Biochemist: What is the target, and where is its site?

Structural biologist: It is a transcriptional regulator, or possibly one domain of it. The site spans strands, their adjoining loops, a short helical stretch and the C-terminal tail.

Biochemist: The target sequence is: MRLIEPGEHEGFLSTLHRKGMVERDFDIQETDTTDPKSDENCGIQGYVSITRLSTHVTKEYPICDESDWLQHFRKDLDDGVFGRRH

Our starting antibody Fv, numbered sequentially along each chain, is: VH: QVQLQQSGPRLVRPSQTLSLTCAISGDSITSRPTSLSWIRQSPSRGLEWLGRTFLTSKQRNDYAVSVKSRITVNPDTSRNQFTLQLNSVTPEDTALYYCARVPFPVVGLPEPYKEYWGQGTLVTVSS VL: QSALTQPASVSGSPGQSITISCTGTSSDISNLDLVNWYQQHPDKAPKVLLYEVDKRPSGVSSRFSGSKSGNTASLTISGLQAEDQADYHCSSLDSDLLVVFGGGTKLTVL

This is the structural model for those sequences.
């Protein structure tokens, strides 16, 4: 099952573009977990691992019904978690 | 402690392929996302970055424009090493060659930024 | 000609501060936010001193600091010591995210 919806992927690309960043500087990987009892606060369906290659930084975001990984990524990008803009 | 050990021939004839190996000990190159690079140094050109491979969710290679038509960087994860191939060498490829590894820290873990470099291999290209 | 220009040499006396510049000279290297600095002693591999302009890896002395203004990045070494005598290299990324090194600077401690 695909965990990242096409609209979320488009939002990810659009976010990078607005920040003056390029898609080729990022690696995005999804991992499907099938553990329905893994988290009582959020039924985690998987994780998105986002790596910025030029600054050597990786962060993982849970994917669940009650959480928006893309919104968290946008905030982290604004906060400089993935390093300085190119 | 992590170490990068270089090996390969020190004399190569013009038009041949230069092949070097960088073996990593003390850590697996798949333990986390990482960058694996080759850099060379000569008196006339200083440090010259040649290329890298990223070991992330999938392998990606970047090569310097000056050598792009002749260079290949390949990981060998089963042997915890990576290689440089530079085809069709000329005497201008004579240099001290370094390998380097930069593991990617994961946010939230107490891991410092580190770069690991090999000790260098002087390669002479001559008849 | 490197797209990153460094002075060929600088010198200073023990206890003084010195600064080494690294200037982008092409449109491909106009933003120096991802500049690294390396120290290289004779017969040794380069060692990273700073990354992303001013970040210090663990184990690097706080005597090394970095900054940038416009298209110039700077490495400052305060409290100069004899063992600081070495070659210093900057690196940055071009518009295709490929690595470019400066020509290097020889620091002499008098």
């Amino acid at each position: 099952m695909r965990l990242i919806e096409p609209g979320e992927h488009e939002g990810f690309l659009s976010t990078l573009h607005r920040k003056g960043m390029v898609e080729r500087d990022f690696d995005i990987q999804e991992t499907d977990t099938t553990d329905p009892k893994s988290d009582e606060n959020c039924g985690i369906q998987g994780y998105v691992s986002i790596t910025r290659l030029s600054t050597h930084v990786t962060k993982e975001y849970p994917i669940c019904d009650e959480s928006d990984w893309l919104q968290h990524f946008r905030k982290d990008l604004d906060d400089g978690v993935f390093g300085r803009r190119h | 402690q992590v170490q990068l050990q270089q090996s390969g021939p020190r004399l190569v004839r013009p038009s041949q392929t230069l092949s070097l190996t960088c073996a990593i000990s003390g850590d697996s190159i798949t333990s986390r996302p990482t960058s694996l690079s080759w850099i060379r140094q000569s008196p006339s050109r200083g440090l010259e970055w040649l290329g890298r491979t990223f070991l992330t969710s999938k392998q990606r290679n970047d090569y310097a424009v000056s050598v792009k038509s002749r260079i290949t960087v390949n990981p060998d994860t089963s042997r915890n090493q990576f290689t440089l191939q530079l085809n069709s060498v000329t005497p201008e490829d004579t240099a001290l060659y370094y390998c380097a590894r930069v593991p990617f820290p994961v946010v939230g873990l107490p891991e410092p930024y580190k770069e690991y470099w090999g000790q260098g291999t002087l390669v002479t290209v001559s008849s | 000609q490197s797209a990153l220009t460094q002075p060929a040499s600088v010198s200073g006396s023990p206890g003084q501060s010195i600064t080494i510049s690294c200037t982008g000279t092409s449109s491909d290297i106009s933003n120096l936010d991802l500049v690294n600095w390396y120290q290289q002693h004779p017969d040794k591999a380069p060692k990273v001193l700073l990354y992303e302009v001013d970040k210090r890896p663990s184990g690097v002395s706080s005597r090394f600091s970095g900054s940038k203004s416009g298209n110039t990045a700077s490495l400052t070494i305060s409290g100069l010591q004899a063992e600081d005598q070495a070659d210093y290299h900057c690196s940055s990324l071009d518009s295709d995210l490929l690595v470019v090194f400066g020509g290097g600077t020889k620091l002499t401690v008098l």

Structural biologist: All structures and outcomes here are computed, not measured. Each trial is compared with the parent, the best design so far.

Biochemist: Is heavy-chain V107E, in CDR-H3, predicted to bind more tightly than the parent?

Structural biologist: No, about as tightly. Glutamate gains a salt bridge to target K59 but sits near target E60, and loses valine's contact with target V81. The loop's backbone hydrogen bonds to target T58 also go, so gains and losses may cancel. Valine stays.

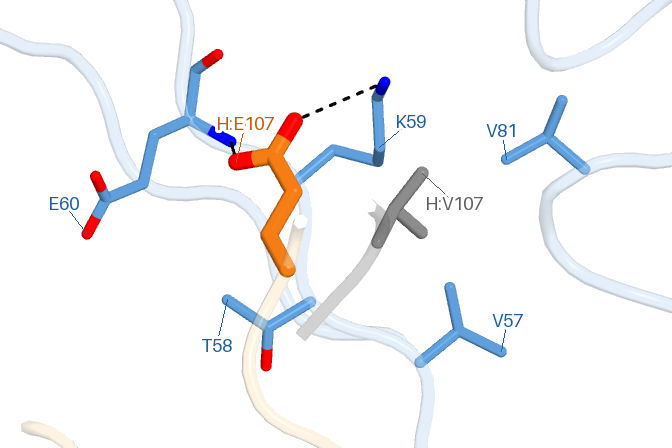
Heavy-chain V107E, with the old side chain gray, the new one orange, and target T58, K59, E60 and V81 blue. The close-ups each come from a single predicted structure, whose polar contacts are dashed; some don't hold up in repeat predictions, and the text doesn't count them.

Biochemist: Would light-chain L97A, in CDR-L3, be preferred over the parent?

Structural biologist: No, the parent is predicted to bind far better. Leucine rests against target D25 and H86, whereas the alanine variant cannot be placed reliably. Bulk probably matters here.

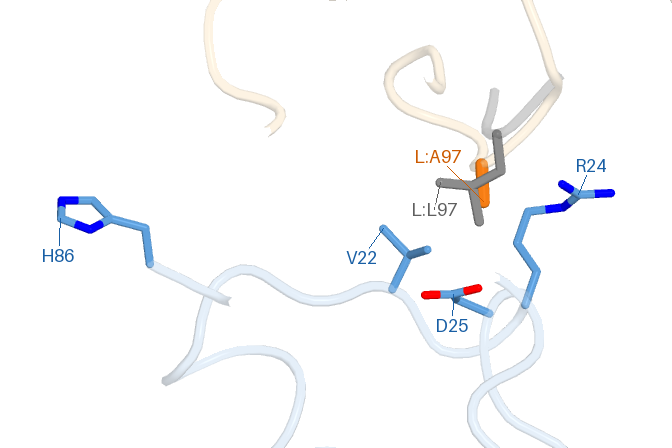
Light-chain L97A beside target D25 and H86.

Biochemist: What's the verdict on light-chain N31S, in CDR-L1, with light-chain L97H?

Structural biologist: Neutral, with predicted binding about unchanged. Serine still touches target H86, and histidine keeps leucine's partners while adding target S54, though several light-chain contacts with target R84 disappear. Histidine may supply enough bulk, but neither mutation is kept.

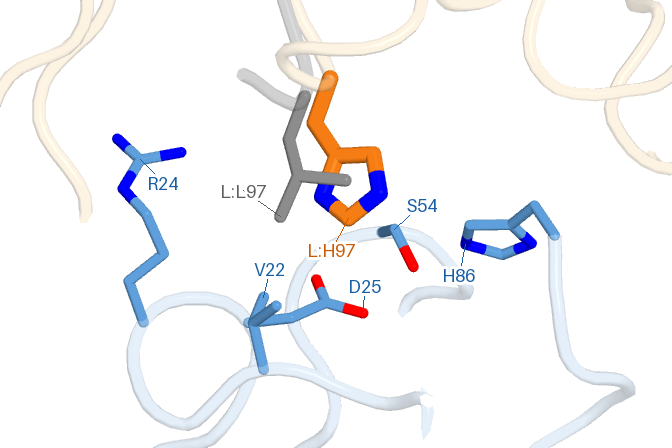
Light-chain L97H near target D25, S54 and H86.

Biochemist: What should we expect from light-chain E52N, in CDR-L2?

Structural biologist: Predicted binding comparable to the parent's. Glutamate touches target T55 and hydrogen-bonds to target R84; the shorter asparagine only grazes T55. Light-chain D54 also loses its salt bridge to R84, suggesting these links are dispensable. The parent stands.

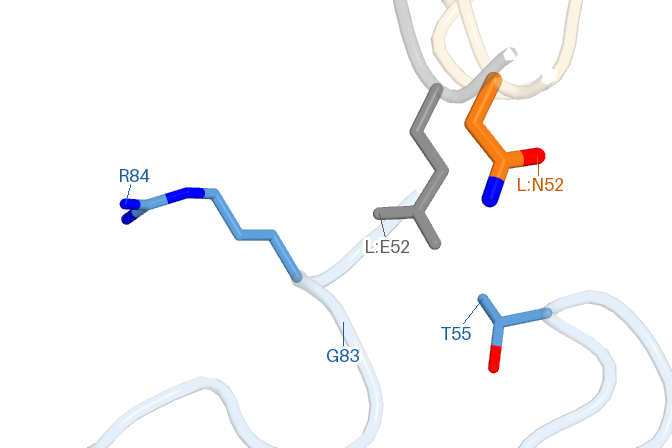
Light-chain E52N with target T55, G83 and R84.

Biochemist: Is it correct that heavy-chain T56I, in CDR-H2, outperforms the parent?

Structural biologist: Yes, in predicted binding, and it becomes the parent. Isoleucine gives up threonine's hydrogen bond to target D27 but still lies against that residue and reaches target L53. The added nonpolar contact probably outweighs both that loss and a lost hydrogen bond between light-chain D96 and target R24.

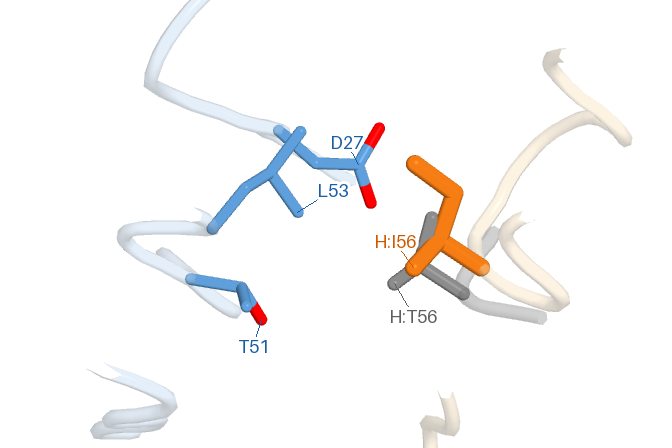
Heavy-chain T56I beside target D27, T51 and L53.

Biochemist: Is heavy-chain P105A with light-chain D96E modelled as stronger or weaker?

Structural biologist: Stronger, and both carry forward. In CDR-H3, proline leans on target H56; alanine, which has a backbone NH, forms a backbone hydrogen bond there and keeps the one to target T58. In CDR-L3, aspartate hardly reaches target R24, while the longer glutamate makes a salt bridge and a backbone hydrogen bond. Either mutation could be responsible.

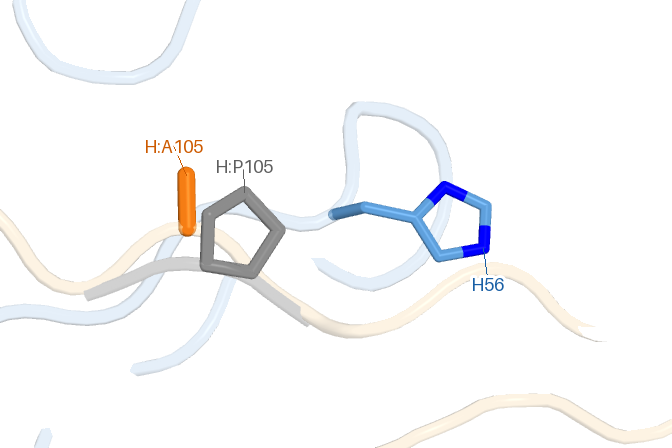
Heavy-chain P105A next to target H56.

Biochemist: Is heavy-chain R60D, in CDR-H2, expected to bind more tightly?

Structural biologist: No, far less tightly, by prediction. Arginine hydrogen-bonds to the target R24 backbone and contacts target L53; with aspartate, no dependable arrangement emerges. A short acid may be unwelcome here, though the contacts don't establish why.

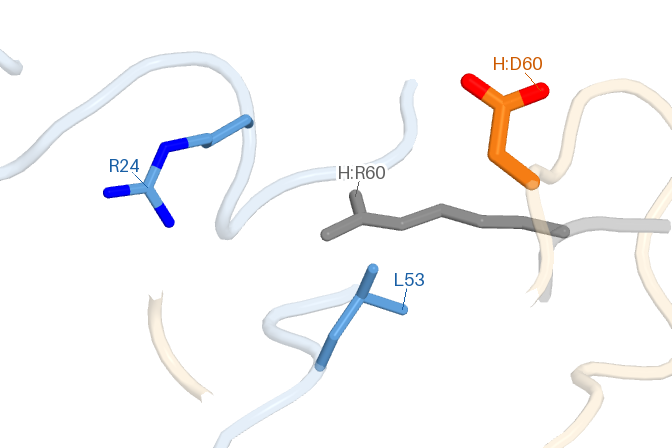
Heavy-chain R60D, laid onto the earlier design's pose, with target R24 and L53.

Biochemist: Would heavy-chain R60Q be preferred over the parent?

Structural biologist: No; neither is predicted to bind better, so arginine stays. Glutamine only brushes target R24 and L53. Arginine's contacts therefore seem optional, which points to aspartate's charge or shortness as the trouble in the previous trial.

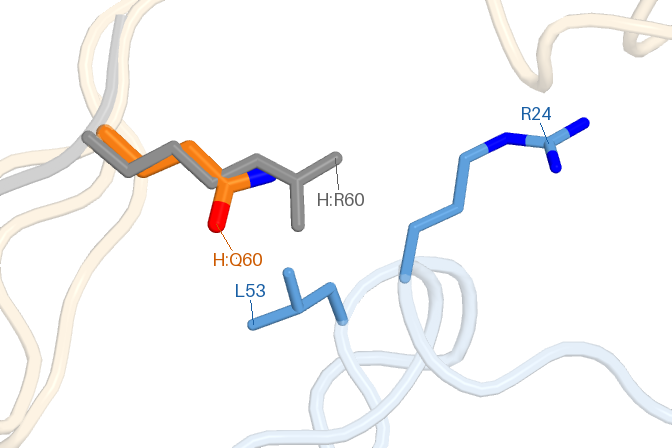
Heavy-chain R60Q near target R24 and L53.

Biochemist: What's the verdict on heavy-chain P33K and V102R together?

Structural biologist: Favourable: predicted binding improves, and both join the parent. In CDR-H1, proline has no lasting contact, whereas lysine hydrogen-bonds to target Q29 and T51. In CDR-H3, arginine keeps valine's contact with target H56 and hydrogen-bonds to the target T55 backbone. Light-chain D33 also gains a salt bridge to target R84. Long donors plausibly suit these polar groups, but the credit can't be divided.

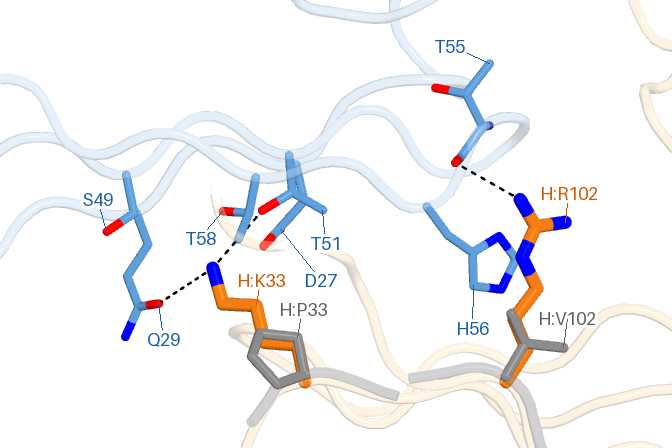
Heavy-chain P33K and V102R with target Q29, T51, T55 and H56.

Biochemist: What is the expected outcome of heavy-chain R102I plus P103L, both in CDR-H3?

Structural biologist: Likely comparable to the parent, which stays. Isoleucine touches target H56 but loses the hydrogen bond to target T55. Proline only skims H56, and leucine finds no regular partner. Heavy-chain Y113 gains contact with H56 as heavy-chain S35 loses it, perhaps compensating.

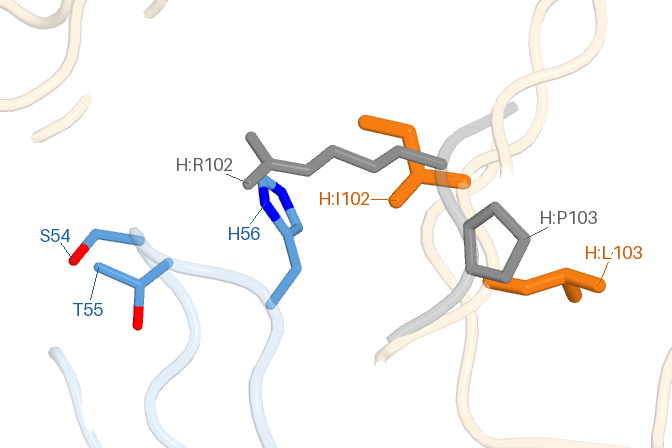
Heavy-chain R102I and P103L beside target S54, T55 and H56.

Biochemist: Is it correct that heavy-chain K33S with light-chain L97K outperforms the parent?

Structural biologist: No, it is predicted to underperform badly. The mutations remove the lysine bonded to target Q29 and T51 and the leucine against target D25. Without a trustworthy model of the complex, neither can be singled out.

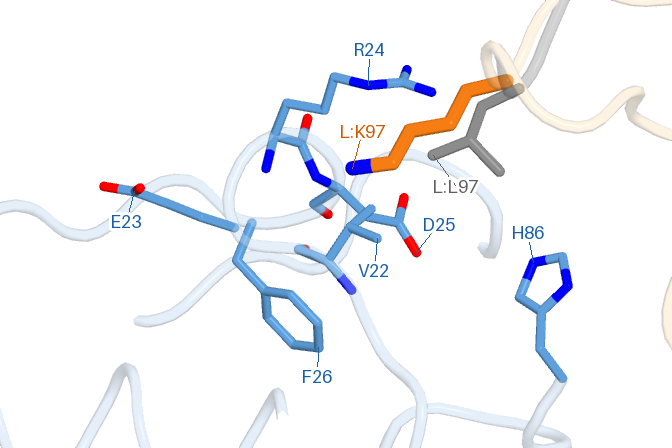
Light-chain L97K, laid onto the earlier design's pose, near target R24, D25 and H86.

Biochemist: Is heavy-chain I56V a stronger or weaker predicted binder?

Structural biologist: Neither, about on par. Valine touches target D27 and L53 just as isoleucine does, so a smaller branched hydrophobe appears sufficient. Isoleucine remains.

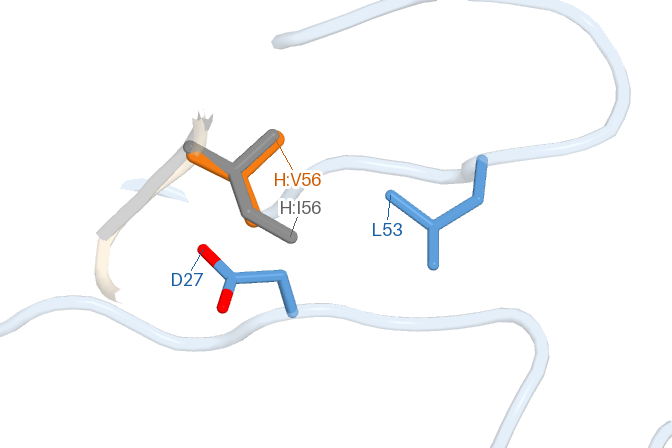
Heavy-chain I56V with target D27 and L53.

Biochemist: Does light-chain D54F, in CDR-L2, tighten modelled binding?

Structural biologist: No, it stays about level, and the mutation is dropped. Phenylalanine lies against target R84 in place of aspartate's salt bridge. Either the ring compensates, or that bridge contributes little.

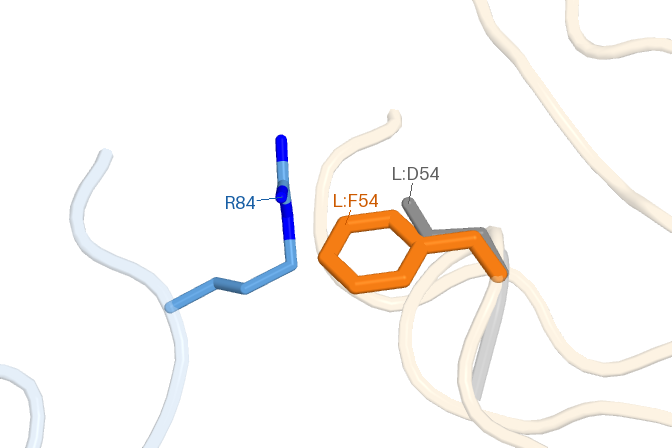
Light-chain D54F beside target R84.

Biochemist: Would light-chain E52Q with D54E be preferred?

Structural biologist: No; predicted binding is similar, so the parent stands. Glutamine loses the hydrogen bonds to target R84, while the new glutamate preserves aspartate's salt bridge. Again, this edge seems tolerant.

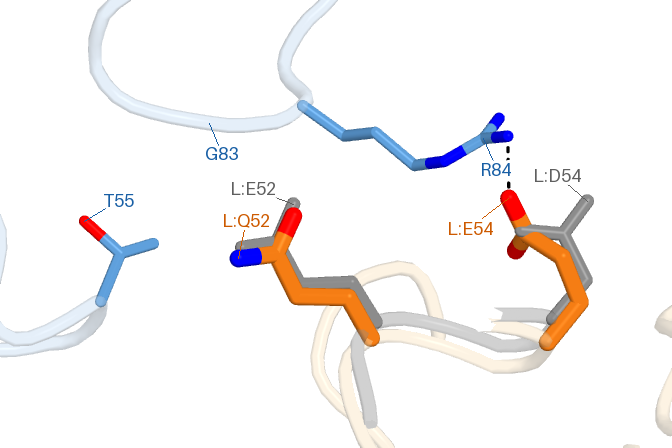
Light-chain E52Q and D54E near target T55, G83 and R84.

Biochemist: What's the verdict on heavy-chain R102I with A105P?

Structural biologist: Unfavourable, with far weaker predicted binding. Isoleucine loses arginine's hold on target T55 and H56, and proline loses alanine's backbone hydrogen bonds to target H56 and T58. Heavy-chain S35 and S57 lose hydrogen bonds too. Since R102I is tolerated alongside P103L, I suspect proline or the combination, but neither mutation is tested alone.

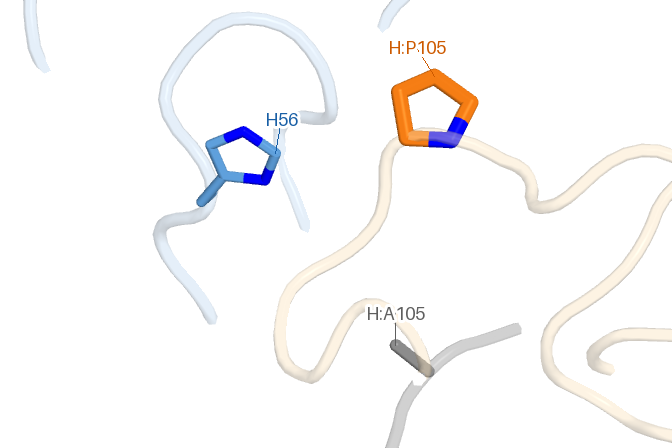
Heavy-chain A105P beside target H56, with the old binder laid onto the new pose.

Biochemist: Which design is best overall?

Structural biologist: The one carrying heavy-chain P33K, T56I, V102R and P105A with light-chain D96E, predicted to bind far better than the start. Its sequence is: VH: QVQLQQSGPRLVRPSQTLSLTCAISGDSITSRKTSLSWIRQSPSRGLEWLGRTFLISKQRNDYAVSVKSRITVNPDTSRNQFTLQLNSVTPEDTALYYCARRPFAVVGLPEPYKEYWGQGTLVTVSS VL: QSALTQPASVSGSPGQSITISCTGTSSDISNLDLVNWYQQHPDKAPKVLLYEVDKRPSGVSSRFSGSKSGNTASLTISGLQAEDQADYHCSSLDSELLVVFGGGTKLTVL

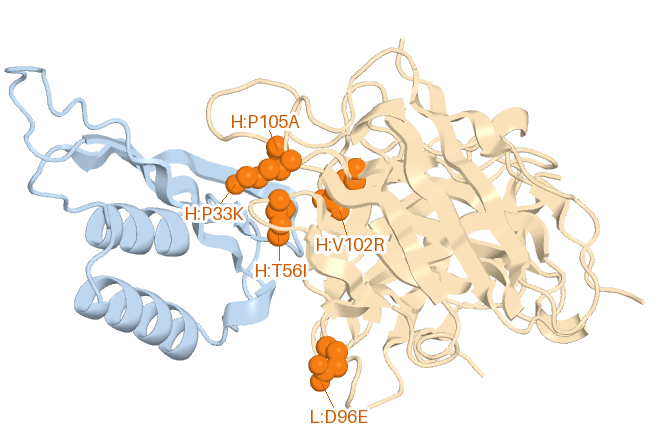
The whole final complex, with the target pale blue, the binder pale orange, and side chains that differ from the start as orange spheres.

Biochemist: So what does this target want from a binder?

Structural biologist: The predictions favor nonpolar contact around target L53, with isoleucine or valine at heavy-chain 56 alongside heavy-chain F54 and F104. They also favor a bulky residue, such as leucine, at light-chain 97 against target D25.

From paired mutations, and so less certainly, they favor alanine at heavy-chain 105 for backbone pairing with target H56 and T58, long hydrogen-bond donors at heavy-chain 33 and 102, and glutamate at light-chain 96 facing target R24. Light-chain 52 and 54, near target R84, allow more variety.

They argue against aspartate at heavy-chain 60, alanine at light-chain 97, heavy-chain K33S combined with light-chain L97K, and heavy-chain R102I combined with A105P.